# Tuning a minibinder against an AAA domain-containing protein

The target is an AAA domain-containing protein from Pseudomonadota.

Target sequence: MSKILAVTNQKGGVGKTTTSVNLAASLAATKRRILLIDMDPQGNATMGSGINKHELATTSCDVLLGDAEIDATIISLEDWRYDLLPGNSELTLAEVKLMNMFGREFKLKTALEAVSANYDYIIIDCPSSLNMPISRI

Starting binder sequence: SPPGLEYVFPVTAEGWLDEDGNDVFLFTIIYYDSNGDEDAVKLELNPAIGSYIAKDADGNILEEFDTLYELPDYLDDVLIELRQ

Predicted starting complex, target first:
Amino acid sequence: MSKILAVTNQKGGVGKTTTSVNLAASLAATKRRILLIDMDPQGNATMGSGINKHELATTSCDVLLGDAEIDATIISLEDWRYDLLPGNSELTLAEVKLMNMFGREFKLKTALEAVSANYDYIIIDCPSSLNMPISRI
Amino acid sequence: SPPGLEYVFPVTAEGWLDEDGNDVFLFTIIYYDSNGDEDAVKLELNPAIGSYIAKDADGNILEEFDTLYELPDYLDDVLIELRQ
């Protein structure tokens, strides 16, 4: 059973660059299968993973909107690291098109059903506008 | 439902520098305890000095680890047990 950690409320300037990335890397260091999902339009988790957010062909935005398959969008990083569903400023389009927190949460849940069995932990780097309460999926 | 028993845990993240300029990360993981009450476990990590500490919601130390690789085993045990 995978555990989903929805990370929000990243504070302060110090240590901000990769808070979700540090959690993902920590869990991956012991050979856990980890998916990091960048759902923040700032793309900090994507950039912190060594992926240029400006050169992406497909992103988490495309997955949310149903324009891309999640398994085809996930990037496998270097050996013994986590996998990444990258994100960038295009996520603002998903926010507008889905118009509410419930729409984005539902789309993300639906997309995750295709891949969740492949991971022990799924870490979601959430913007403050995306609040995922404790729930069983 | 047996299939899709995936559990979402809200996490807040904070960061600061210690007195030597090393990054310190704090992750607060929210869960429901065995009584059904909302509670938290706080993970305070300072990798530069090898300090990895789990605290309860009130800041009391629950566990200290010498290495980062012990953390996922701790989380596997704590999050599973606390959900029962």
């Amino acid at each position: 059973m995978s555990k989903i950690l929805a990370v929000t409320n990243q504070k302060g300037g110090v240590g901000k660059t990769t808070t979700s990335v540090n959690l993902a890397a920590s869990l991956a260091a012991t050979k856990r299968r980890i998916l990091l999902i960048d759902m923040d339009p700032q793309g900090n988790a994507t950039m912190g993973s060594g992926i240029n957010k400006h050169e992406l062909a497909t992103t988490s935005c495309d997955v949310l909107l149903g324009d891309a398959e999640i398994d085809a969008t996930i990037i496998s990083l270097e050996d013994w690291r986590y996998d990444l569903l990258p994100g960038n400023s295009e996520l603002t389009l998903a926010e507008v098109k889905l118009m509410n927190m419930f729409g984005r949460e539902f789309k993300l849940k639906t997309a995750l059903e295709a891949v969740s069995a492949n991971y022990d932990y799924i870490i979601i780097d959430c913007p403050s506008s995306l609040n995922m309460p404790i729930s069983r999926i | 439902s047996p299939p899709g028993l995936e559990y979402v845990f809200p996490v807040t993240a904070e960061g600061w520098l210690d007195e030597d300029g090393n990054d310190v990360f704090l992750f607060t993981i929210i869960y429901y305890d065995s009584n059904g009450d909302e509670d938290a476990v706080k993970l305070e990590l300072n990798p530069a000095i090898g300090s990895y500490i789990a605290k309860d919601a009130d800041g009391n130390i629950l566990e200290e680890f010498d290495t980062l690789y012990e953390l996922p085993d701790y989380l596997d045990d704590v999050l599973i047990e606390l959900r029962q």

Every structure here, and every gain, loss or tie in binding, is a computational estimate rather than a measurement.

## The binder's strands and helix

Step 1 makes Y7R and A13P. Following these mutations, the binder is predicted to bind less tightly. Binder Y7, in a loop, lies against target I134 and R136, while A13, on the first strand, touches target T19. The variant cannot be placed reliably, but proline lacks a backbone NH and plausibly suits a strand poorly. The start remains the working design.

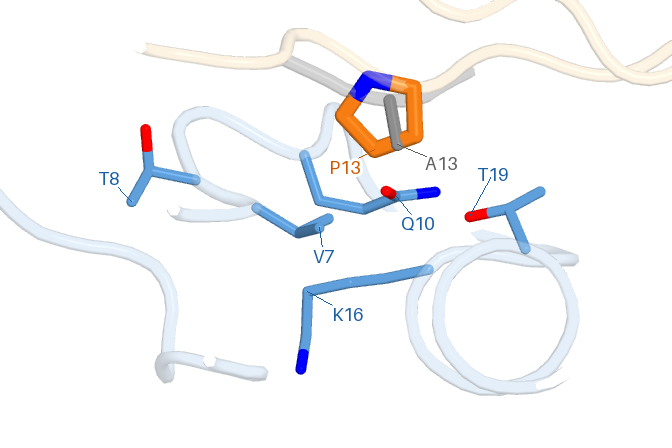
A13P, with the old side chain gray, the new one orange, and target V7, T8, Q10, K16 and T19 blue. The close-ups each come from a single predicted structure, whose polar contacts are dashed; the text follows the consensus of the predictions, so the two can differ.

In step 2, the L68Y and P72F form is predicted to grip the target more tightly. Both sit on the binder's helix. Y68 adds a hydrogen bond to target S26. Where P72 touched target L27, T30 and R32, F72 covers L23, S26 and L27, suggesting that the ring fills a greasy patch better. This becomes the working design.

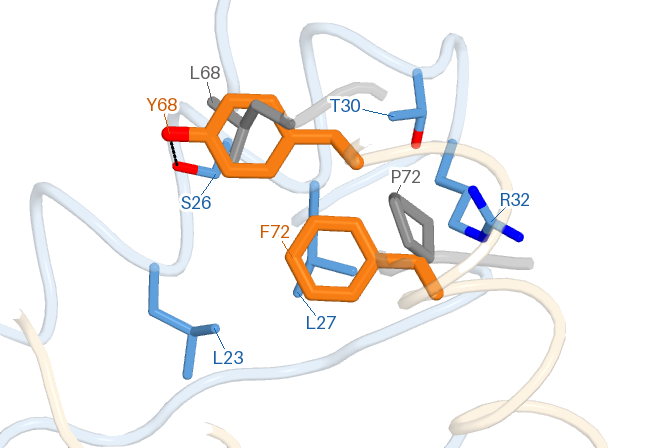
P72F and L68Y beside target L23, S26, L27, T30 and R32.

Step 3 tries F27R and R83M, and the predicted effect on affinity is strongly detrimental. Binder F27, on the second strand, rests on target T19 and L23, and the helix's R83 meets target M1. No dependable complex emerges, though putting a charge against leucine is the likelier problem. The pair is dropped.

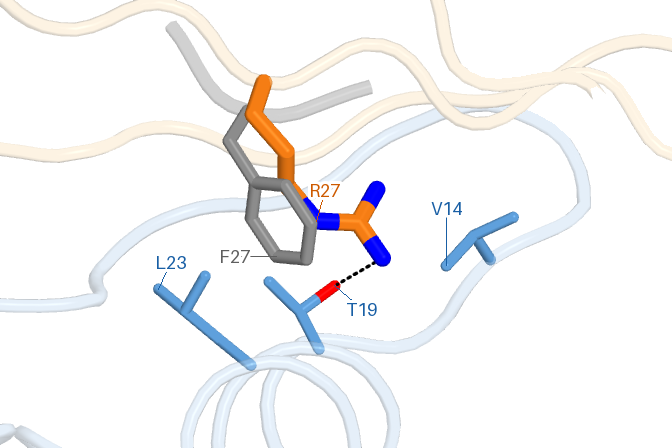
F27R near target V14, T19 and L23.

In step 4, the binder bearing E6I and G15P is expected to engage less tightly than the working design. Loop residue I6 trades a hydrogen bond to target S2 for contact with target L112 and E113. P15 only grazes target V14 and T19, and its neighbor E14 leaves target K11, so proline may distort the strand's end. Neither is kept.

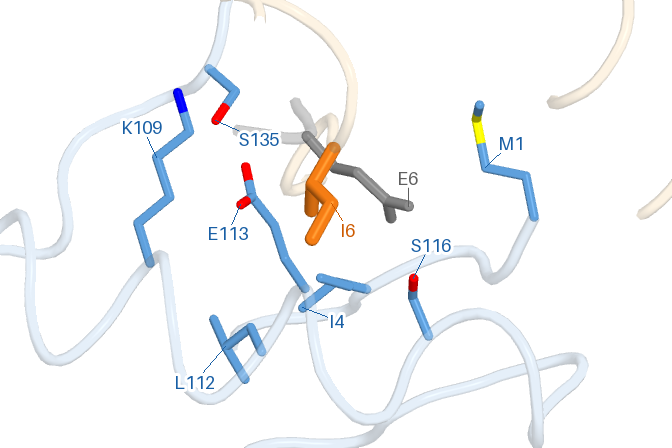
E6I with target residues including I4, L112 and E113.

If F9H and R83H are introduced, as in step 5, the predicted verdict is little change. Binder H9 keeps the backbone hydrogen bonds to target I4 and A6 and still leans on L5, hinting that either ring supports strand pairing. H83 lets go of target M1. The working design stands.

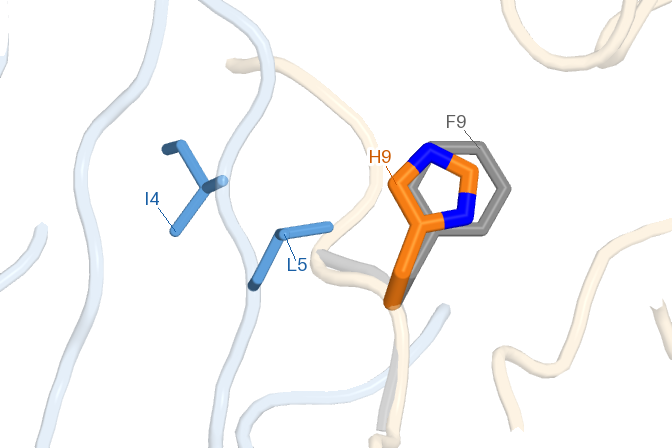
F9H beside target I4 and L5.

## Around the target's helix and R32

Following F27I and F72L in step 6, the binder is predicted to bind less tightly. Both smaller side chains lose target L23: I27 retains only target T19, and L72 only target S26 and L27. Being hydrophobic seems insufficient without a ring's reach, and both phenylalanines stay.

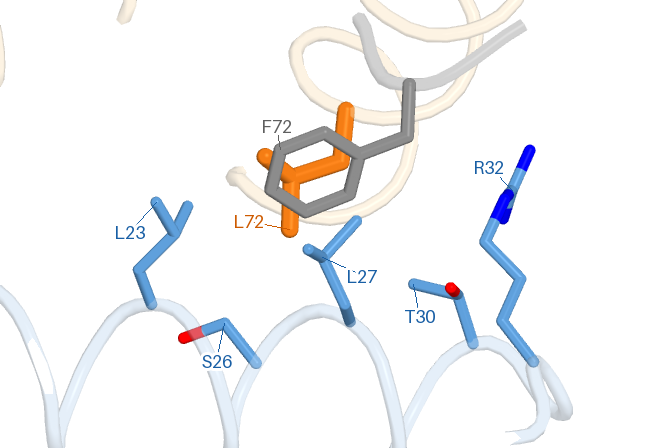
F72L among target L23, S26, L27, T30 and R32.

In step 7, the F9H and D76L form has a far weaker computed grip. D76, on the binder's helix, forms a salt bridge with target R32 and a hydrogen bond with target Y121, and leucine can make neither. The variant's placement is uncertain, but F9H was tolerated in step 5, so suspicion falls on D76L. Both are discarded.

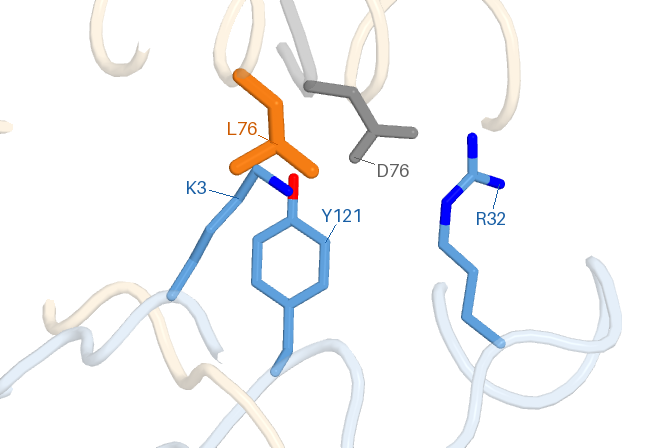
D76L, overlaid on the earlier design's pose, with target K3, R32 and Y121.

Step 8 brings F25H and D73L, whose expected effect on affinity is severely detrimental. Binder F25 sits against target T19 and N22, which histidine merely brushes. L73 forfeits the salt bridge to target R32. Either loss could matter, and neither mutation is kept.

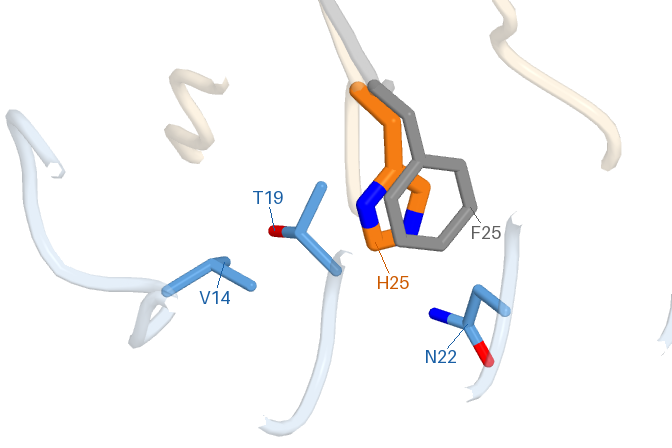
F25H near target V14, T19 and N22.

The binder bearing V8L and D76W, step 9, is predicted to engage far less tightly. Loop residue V8 nestles against target I4 and M132, and without a trustworthy model, leucine's fit there is unknown. As in step 7, removing the acid that holds target R32 and Y121 is a plausible cause. The working design is unchanged.

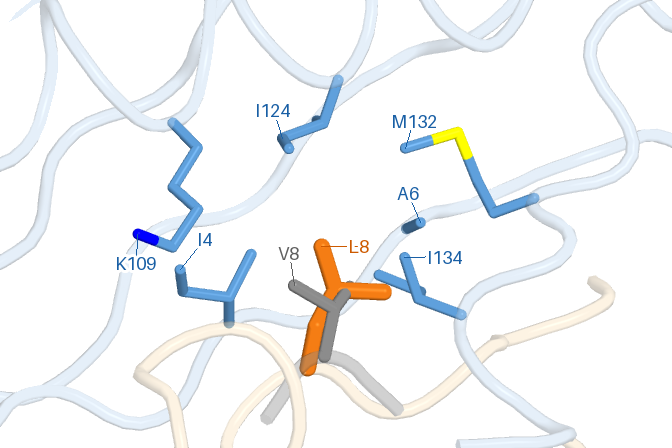
V8L with target residues including I4, M132 and I134.

If L5E and F27Y go in at step 10, the predicted verdict is improvement. Binder Y27 preserves the packing against target T19 and L23, and adds hydrogen bonds to their backbones and to target N22. In the binder's loop, E5 gives up target K109 and scarcely reaches M1. Tyrosine looks the likelier contributor, though it is not tested alone. Both join the working design.

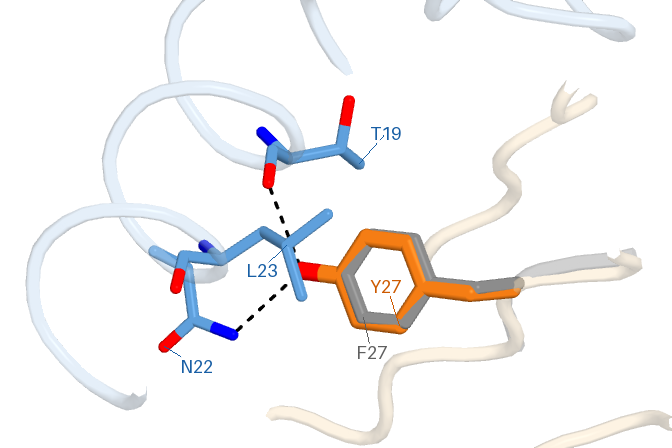
F27Y beside target T19, N22 and L23.

## The paired strand and the target's N-terminus

Following F9G and F72W in step 11, the binder is expected to bind much less tightly. W72 still covers target L23, S26 and L27 and adds T30. Binder G9, however, loses its steady backbone bonds to target I4 and A6 and its hold on L5. Flexible glycine may loosen the strand pairing, although tryptophan cannot be cleared. Both are dropped.

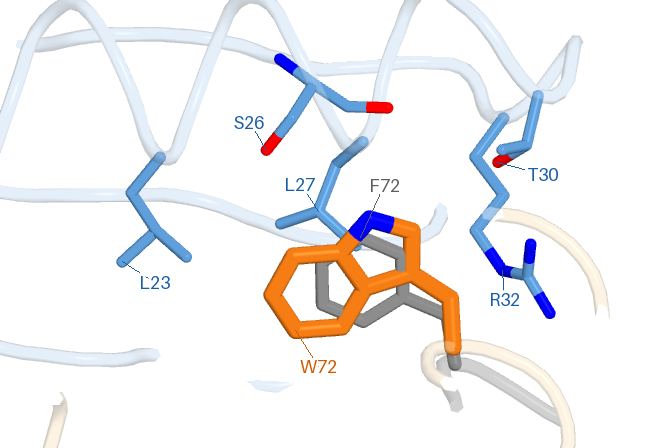
F72W among target L23, S26, L27, T30 and R32.

In step 12, the E6M and V11M form is predicted to grip less tightly. Binder M6 swaps a hydrogen bond to target S116 for contact with L112 and E113. M11 keeps its strand pairing and extends to target L23, while binder Y27 loses its bond to that residue's backbone, possibly through crowding. Neither carries forward.

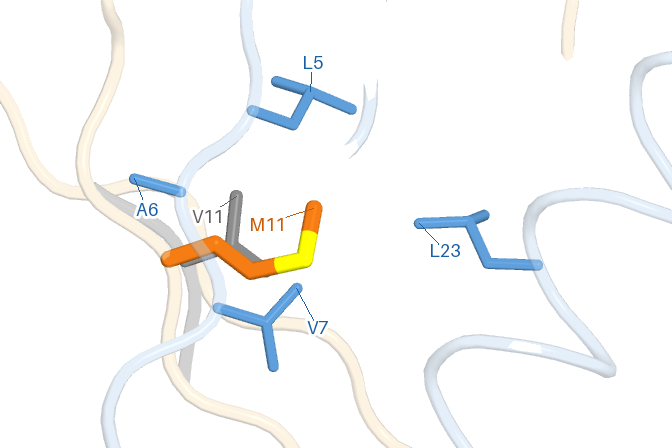
V11M with target L5, A6, V7 and L23.

Step 13 makes Y68L and R83M, and the computed effect on affinity is beneficial. The restored L68 gives up a hydrogen bond to target S26 but lies against both S26 and T30. M83 keeps only contact with target M1, shedding arginine's hydrogen bonds. Elsewhere, binder A13 switches backbone partners from target T8 and Q10 to K11, and binder G15 pairs with target G13. The contacts do not clearly explain the gain. Both mutations enter the working design.

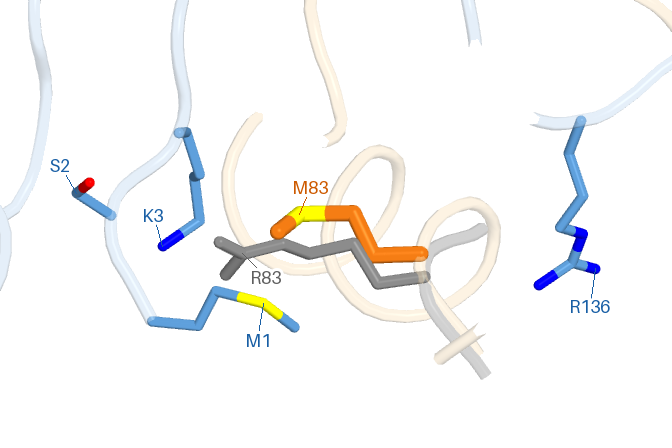
R83M near target M1, S2, K3 and R136.

## The flanking contacts and the first strand

In step 14, the binder bearing Y7D and Y69S is predicted to engage about as tightly as the working design. D7 loses target R136, and S69 keeps target T30 but not K31. These tyrosines apparently contribute little, though both stay in place.

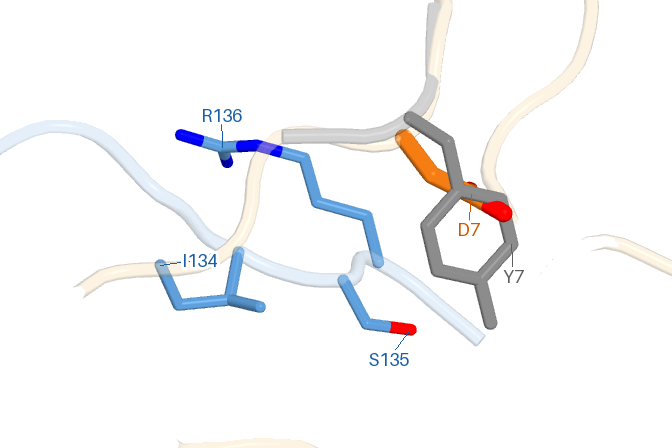
Y7D beside target I134, S135 and R136.

If F25Y and L79M are introduced in step 15, the expected verdict is no real change. Binder Y25 retains target N22 but loses T18 and T19. On the helix, M79 stays on target K3 and exchanges target Y121 for L5. These conservative swaps seem tolerated but are not adopted.

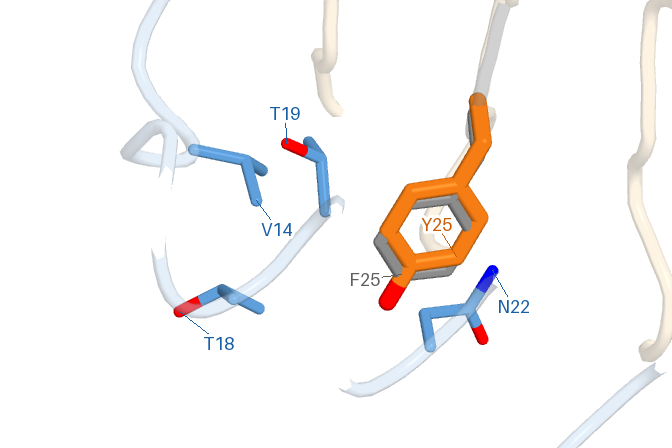
F25Y with target V14, T18, T19 and N22.

Following T12I and I80D in step 16, the binder is predicted to bind about as tightly as before. I12 touches target N9 as threonine did, and D80 replaces packing against target K3 with a salt bridge. The charge pair may only repay the contact it displaces. Neither is kept.

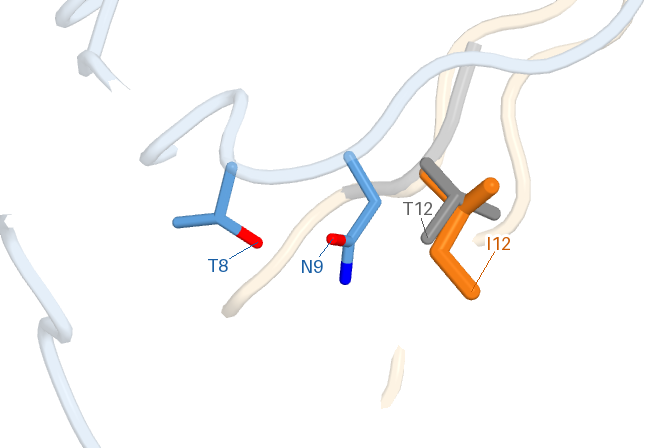
T12I beside target T8 and N9.

In step 17, the V11Y and Q84E form has a weaker modelled grip. Binder Y11 keeps its backbone pairing, reaches target L23 and I123, and hydrogen bonds to target S20. The terminal E84 loses a hydrogen bond with target R136. That loss, or strain from the bulky ring, may outweigh the added contacts. The pair is set aside.

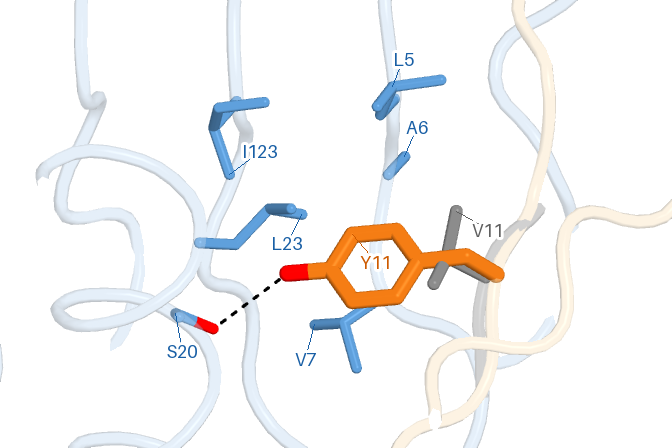
V11Y among target L5, A6, V7, S20, L23 and I123.

Step 18 tries P10Q and F25I, with essentially no effect on affinity expected. Binder Q10 trades contact with target I134 for a hydrogen bond to the backbone of target M132. I25 loses target T18, T19 and N22, while binder T12 gains a bond to target Q10. Gains and losses may cancel, and the working design stands.

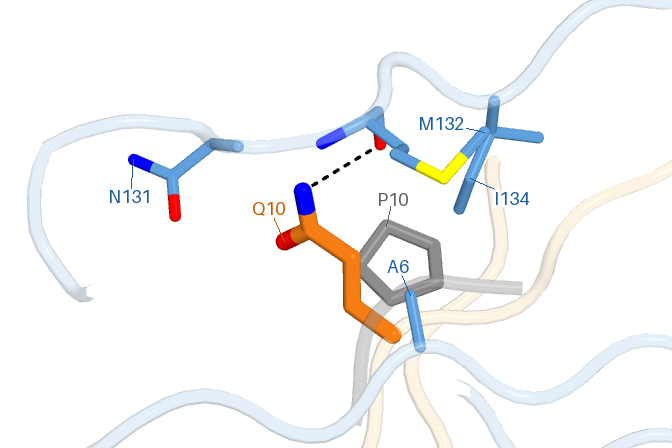
P10Q near target A6, N131, M132 and I134.

## What this target wants

The best design overall comes from step 13. It differs from the start by L5E, F27Y, P72F and R83M, and is predicted to bind far more tightly.

Final binder sequence: SPPGEEYVFPVTAEGWLDEDGNDVFLYTIIYYDSNGDEDAVKLELNPAIGSYIAKDADGNILEEFDTLYELFDYLDDVLIELMQ

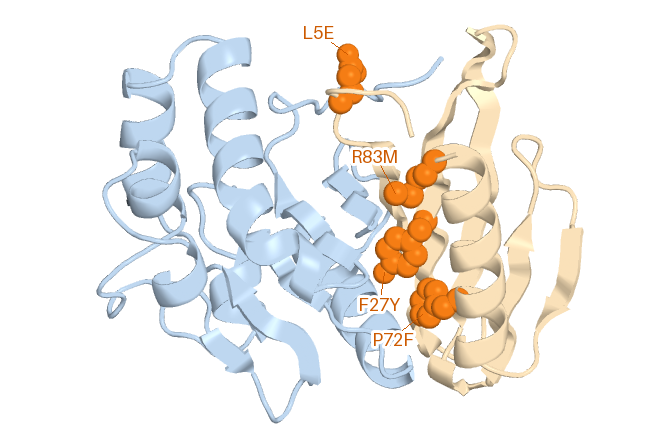
The final complex, with the target pale blue, the binder pale orange and side chains that differ from the start as orange spheres.

The predictions favor a binder strand that pairs with the target's backbone, from I4 toward G13. Since mutations came in pairs, each position's preference is an inference. Binder position 9 appears to want a ring, phenylalanine or histidine, and position 11 a compact valine. Glycine at 9, bulk at 11 and proline at 13 or 15 all accompany predicted losses, as do hydrophobic replacements for binder E6.

Against the target's helix, the predictions favor aromatics that reach target L23: tyrosine at binder position 27, where it also hydrogen bonds, and phenylalanine at 72. Smaller aliphatic residues at these positions, or arginine at 27, are best avoided. Binder positions 7, 12, 69 and 80 look more forgiving, and leucine at 68 with methionine at 83 is preferred to the more polar tyrosine and arginine.

Finally, the predictions favor keeping binder D73 and D76 opposite target R32, with D76 also bonding to target Y121. Every variant that replaces either acid with a hydrophobic residue is predicted to bind far more weakly.